Engineer: The target is a putative anti-sigma B factor from Roseovarius: MTDQSDPIGFALALRANPLAVRTALADTRGWLASRRLTEAFCSTVEIAVAEALNNVVEHAYYRRREAGFSLVARPFGDILYIEIRDKGHAMPDHRLPDTPPPEPGEDRASLPEGGFGWHLIRSLADTLTYRREGEENCLILGFTISPETRLPRDG

The starting design is a 92-residue minibinder: DIVKKKEKVLYKFKKKIVKENGLDDSKSLAFIKKNKNGALIFAVQFKEVGLFFIAILHNKKLVVFLRDYDGRREEFREDFEEFRREFYRVNR

Where do they meet?

Analyst: Four binder strands lie across a mostly helical site. The target offers hydrophobic Ile47 and Leu120, polar Ser43 and Ser123, and acidic Glu46 and Glu51. All structures and binding effects here are computed, with no laboratory measurement. Each design builds on the best so far, called the reference.

Engineer: Binder Arg84, in helix 2, contacts target Asp107 and hydrogen-bonds to its backbone. Would R84N alter binding?

Analyst: Essentially no difference is predicted, so the reference stays. Asn84 bonds to the backbone of target Glu106 instead, so one bond may substitute for the other.

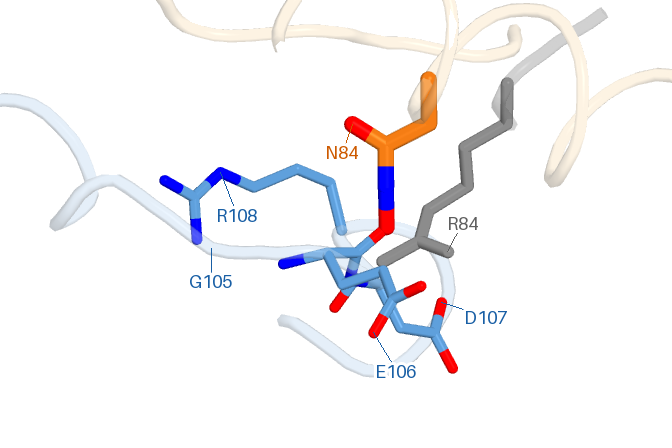
R84N near target Glu106 and Asp107, with the old side chain gray, the new one orange and target residues blue. In every panel, a dashed line is a polar contact in that particular model; only those that persist from model to model count as bonds in the text.

Engineer: Binder Gln45, in strand 2, hydrogen-bonds to target Ser43 and Glu46, while its Ile56 and Leu66, in strands 3 and 4, only graze the target. What is the effect of Q45K, I56V and L66F?

Analyst: Neutral, by prediction, and none is kept. Lys45 trades those bonds for a salt bridge to target Glu46, Val56 remains peripheral, and Phe66 makes no lasting contact. Their individual effects can't be separated.

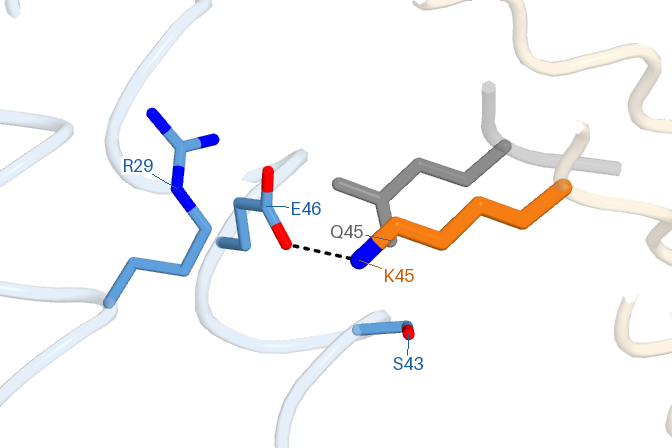
Q45K with target Arg29, Ser43 and Glu46.

Engineer: What is the expected effect of Q45Y, replacing that same hydrogen-bonding glutamine?

Analyst: It is expected to diminish binding. Tyr45 only brushes target Glu46, and both hydrogen bonds disappear. The bulky ring probably can't place its hydroxyl where the amide sits.

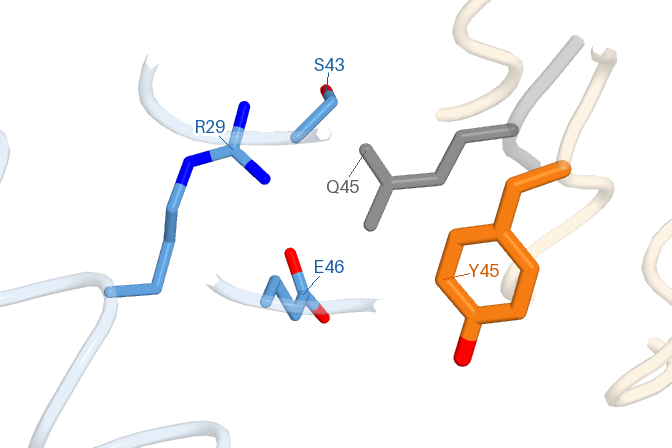
Q45Y with target Arg29, Ser43 and Glu46.

Engineer: Asp70, in a binder loop, lightly touches target Arg22. Is binding preserved, improved or reduced with D70L?

Analyst: Preserved, in the model. Leu70 rests against Arg22, but that packing apparently adds little, and the reference stands.

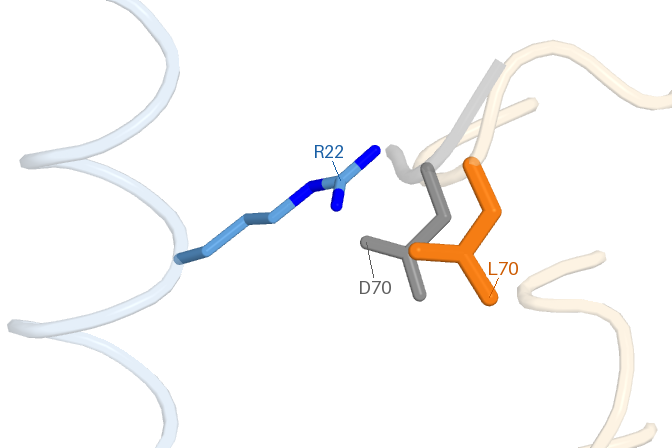
D70L beside target Arg22.

Engineer: Binder Ala43, in strand 2, has no stable target contact. Suppose A43V comes with Q45R and D70E, at the positions facing target Glu46 and Arg22. Is that an upgrade?

Analyst: No, a large predicted downgrade. The binder can't be placed reliably, so there are no new contacts to interpret. Losing binder Gln45 may contribute, but no change is isolated.

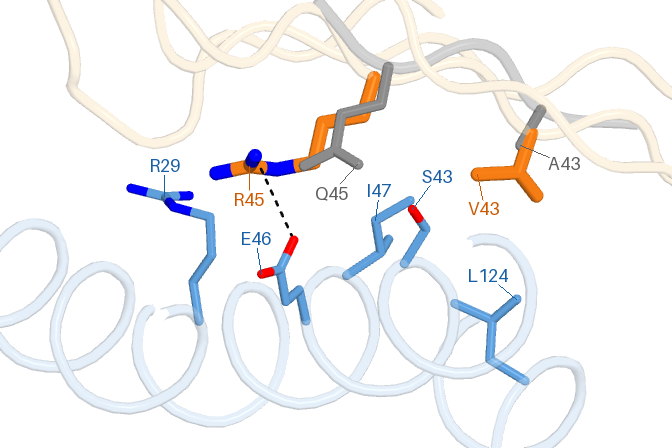
Q45R and A43V with target Arg29, Ser43, Glu46 and Ile47.

Engineer: Binder Phe52, in strand 3, lies against target Ile47. Might F52I bind more poorly?

Analyst: No, predicted binding is similar, and the reference keeps phenylalanine. Ile52 also covers Ile47, suggesting that this hydrophobic contact needs no aromatic ring.

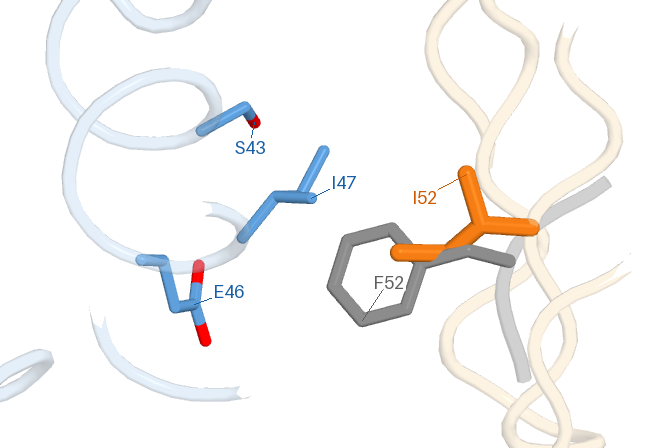
F52I with target Ser43, Glu46 and Ile47.

Engineer: Binder Lys33, in strand 1, leans on target Thr44 and Leu124. Would K33Y bind any differently?

Analyst: Yes, more weakly, by prediction. Tyr33 contacts target Phe41 and Thr44 but leaves Leu124, and binder Ile41 loses target Ser123. A rigid ring may fit here less well than a flexible chain.

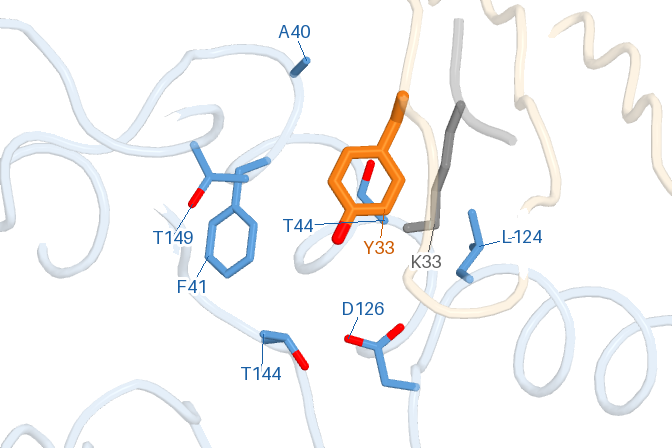
K33Y with target Phe41, Thr44 and Leu124.

Engineer: On the binder, loop residue Lys47 skims target Arg29. In strand 4, its Lys61 has no steady partner and its Leu66 grazes target Ala109 and Leu111. What is the effect of K47Y, K61T and L66V?

Analyst: Negative, as modelled. Tyr47 lies against target Arg29 and makes a backbone hydrogen bond to Arg22. Thr61 makes faint contacts around target Pro104, and Val66 has none that persist. These contacts don't explain the decline.

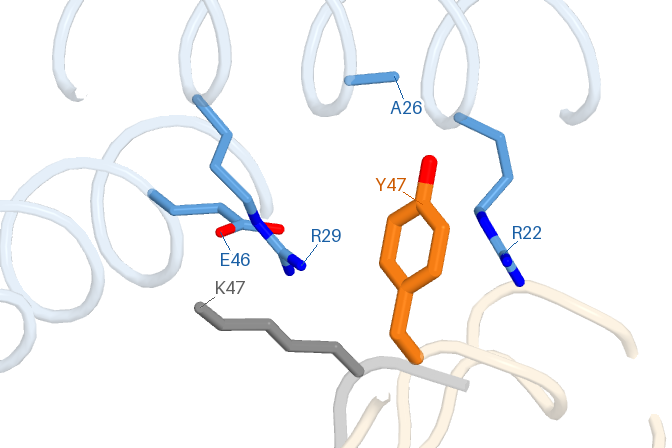
K47Y with target Arg22, Ala26, Arg29 and Glu46.

Engineer: Briefly, what should L66A do, shortening the leucine that grazes target Ala109 and Leu111?

Analyst: It is expected to diminish binding greatly, and no dependable binding arrangement emerges. Such faint contacts hardly account for that. Alanine favors strands less than leucine does, so the binder's own sheet may suffer.

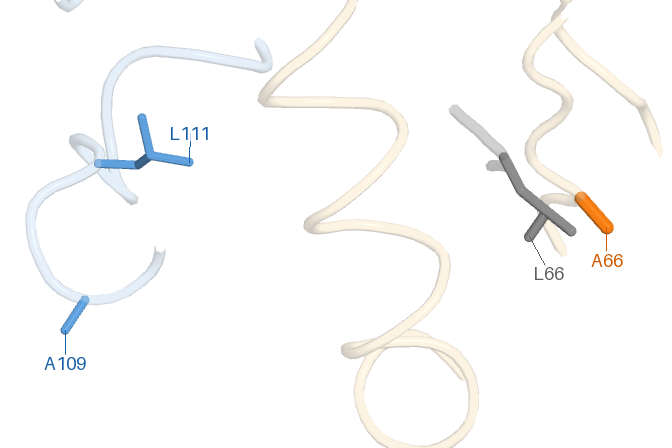
L66A with target Ala109 and Leu111.

Engineer: Binder Arg67, in strand 4, forms a salt bridge with target Glu51. Does R67Y preserve, improve or reduce binding?

Analyst: It reduces predicted binding. Tyr67 contacts target Ala50 and Glu51 and hydrogen-bonds to Asn54, but the salt bridge goes, as does binder Tyr69's bond to Glu51. That carboxylate probably prefers a positive partner.

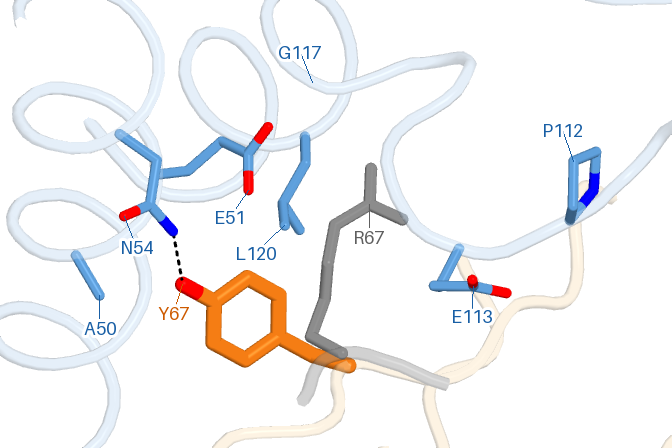
R67Y with target Ala50, Glu51 and Asn54.

Engineer: Suppose L66Q replaces the leucine brushing target Ala109 and Leu111. Would that be an upgrade?

Analyst: Yes, a predicted upgrade, and it becomes the reference. Gln66 has no persistent target contact, but binder Phe65 gains target His119, and binder Arg84 forms a salt bridge with target Asp107. The benefit looks indirect, perhaps arising from how strand 4 sits.

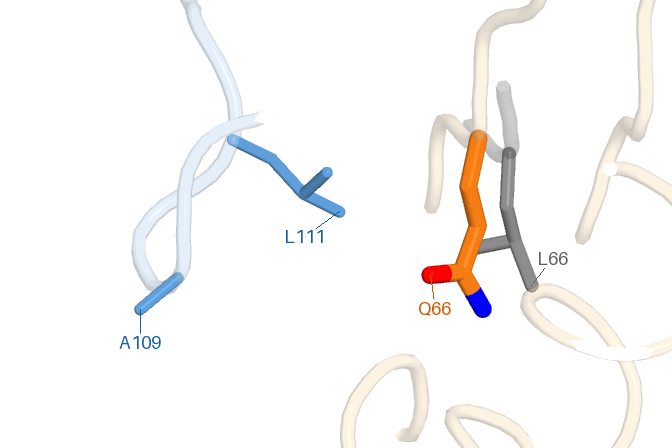
L66Q with target Ala109 and Leu111.

Engineer: Binder Leu29, in strand 1, rests on target Glu39. Might L29F bind more poorly than this new reference?

Analyst: Yes, much poorer binding is expected. Phe29 reaches target Arg29 as well as Glu39, but the binder shifts and loses packing against target His119, Leu124 and Asp126. The larger ring may lever the sheet out of position.

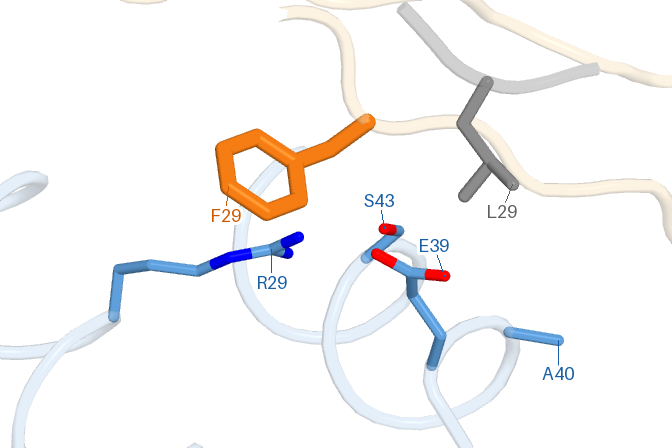
L29F with target Arg29, Glu39, Ala40 and Ser43.

Engineer: In the reference, binder Ile32 in strand 1 has no regular target contact, Gln45 bonds to target Ser43 and Glu46, and binder Lys61 now touches target Pro104. Would I32L, Q45K and K61R alter binding?

Analyst: Yes, it is predicted to weaken. Leu32 stays out of contact, Lys45 bonds to Ser43 and pairs with Glu46, and Arg61 pairs with target Glu103. Binder Phe65 loses target His119. The new salt bridges apparently don't cover the cost, whichever change causes it.

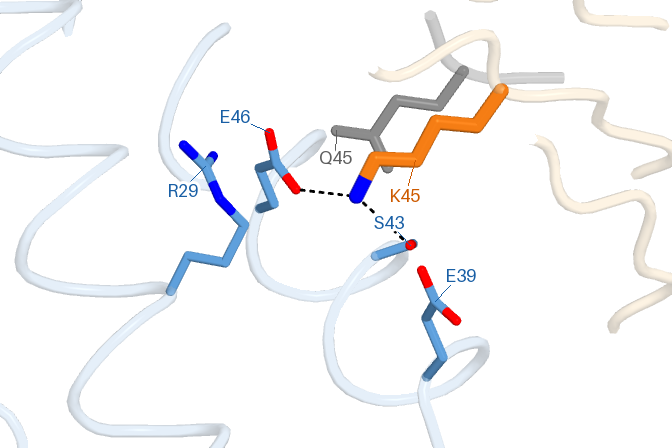
Q45K with target Arg29, Glu39, Ser43 and Glu46.

Engineer: Binder Asn35, in strand 1, hydrogen-bonds to the backbone of target Ser123. What does N35H do to binding?

Analyst: The prediction is negative. His35 bonds instead to the backbone of target Arg122 and Ala125, while still touching Ser123, and the binder moves. The ring may need a different alignment to find its partners.

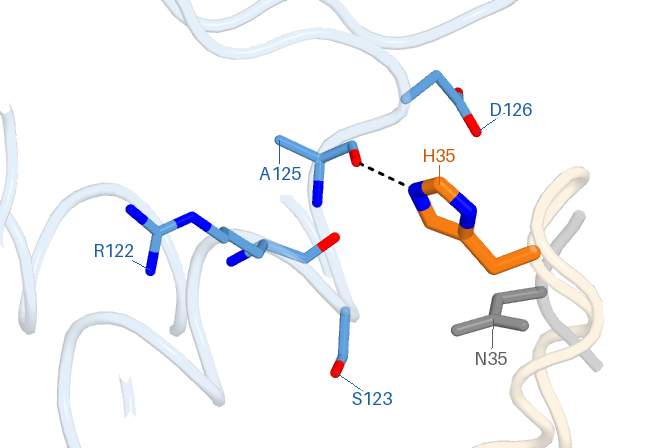
N35H with target Arg122, Ser123 and Ala125.

Engineer: What is expected from Q45K alone, replacing the amide that bonds to target Ser43 and Glu46?

Analyst: Sharply diminished binding is expected. Lys45 keeps both partners but sits near the positive target Arg29. The binder shifts, and its Arg84 loses the salt bridge to target Asp107. Repulsion is plausible, though context must matter, since the designs combining Q45K with other changes lose less or hold level.

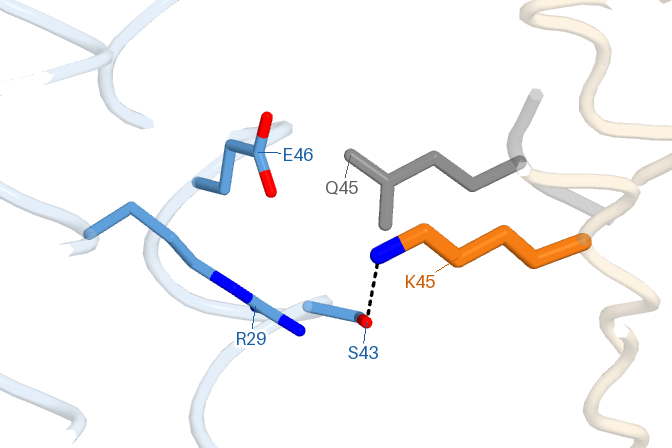
Q45K with target Arg29, Ser43 and Glu46.

Engineer: Binder loop residue Lys36 bonds to the backbone of target Asp126, while binder Ile56 and Lys61 contact target Ser123 and Pro104, respectively. Is binding preserved, improved or reduced after K36M, I56Q and K61Q?

Analyst: Greatly reduced, in the model. Met36 touches Asp126 without the hydrogen bond, Gln56 bonds to target His119 and Ser123, and Gln61 stays on Pro104. The lost backbone bond or the added polarity could be responsible, but neither is isolated.

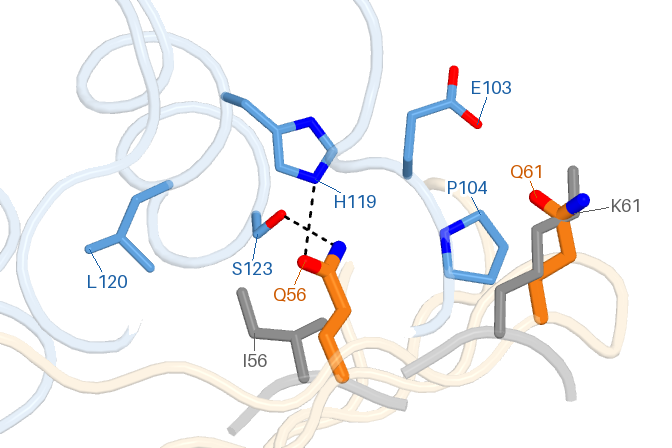
I56Q and K61Q with target Pro104, His119 and Ser123.

Engineer: Suppose N35T replaces the asparagine bonded to target Ser123. Is that an upgrade?

Analyst: No, a severe predicted downgrade. Thr35 holds no steady contact, and the binder sits in a different orientation. Together with the histidine result, this suggests that asparagine's reach and shape help align the binder.

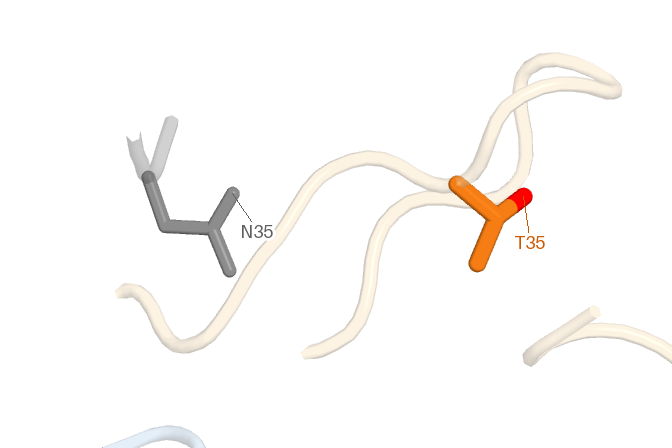
N35T, with the old binder superimposed on the new pose.

Engineer: Binder Ala43 now grazes target Ile47, while binder Phe46 and Val64, in strands 2 and 4, have no sustained target contact. Might A43V, F46Y and V64L bind more poorly?

Analyst: No, better binding is predicted, and all three enter the reference. Val43 lightly touches target Ser43 and Ile47, binder Tyr46 and Leu64 remain out of steady contact, and binder Lys33 regains target Leu124. A better-supported sheet is one possible reason, but no single change can take the credit.

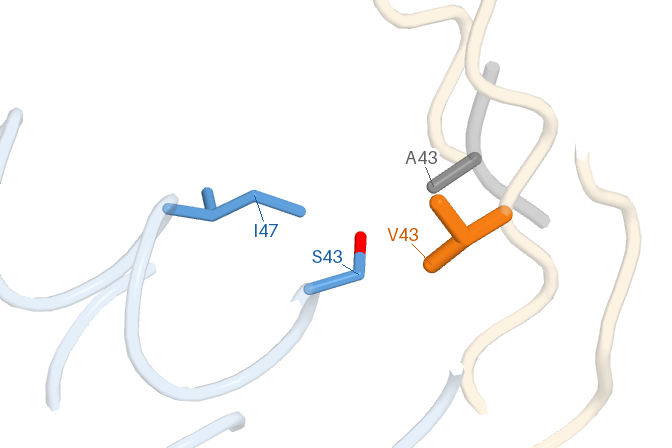
A43V with target Ser43 and Ile47.

Engineer: Which design is best overall?

Analyst: The one carrying A43V, F46Y, V64L and L66Q. Its interface is modelled with confidence, and it is predicted to bind far better than the start: DIVKKKEKVLYKFKKKIVKENGLDDSKSLAFIKKNKNGALIFVVQYKEVGLFFIAILHNKKLVLFQRDYDGRREEFREDFEEFRREFYRVNR

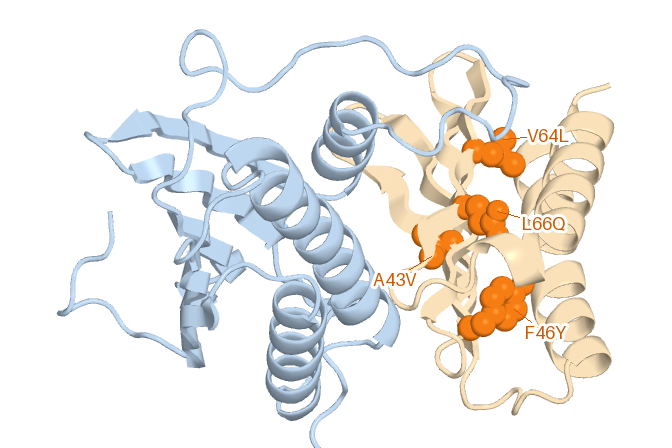
The final complex, with the target pale blue, the binder pale orange and side chains that differ from the start as orange spheres.

Engineer: What does this target want from a binder?

Analyst: The predictions favor neutral amides at binder positions 35 and 45: asparagine for the backbone of target Ser123, and glutamine for target Ser43 and Glu46. They favor positive Arg67 on the binder, pairing with target Glu51 and Glu113, with binder Tyr69 also bonding to Glu51. Flexible binder Lys33 suits target Thr44 and Leu124, and binder Lys36 bonds to the backbone of target Asp126.

Hydrophobic binder residues at 52, 54 and 65 cover target Ile47 and Leu120, and either phenylalanine or isoleucine serves at 52. The predicted gains come from strand positions with little direct contact: glutamine at 66, and the combination of Val43, Tyr46 and Leu64.

On the binder, the predictions argue against phenylalanine at 29, tyrosine at 33, 45 or 67, histidine or threonine at 35, alanine at 66, and a lone lysine substitution at 45, near target Arg29. They favor keeping the existing polar contacts aligned over adding contacts that displace them.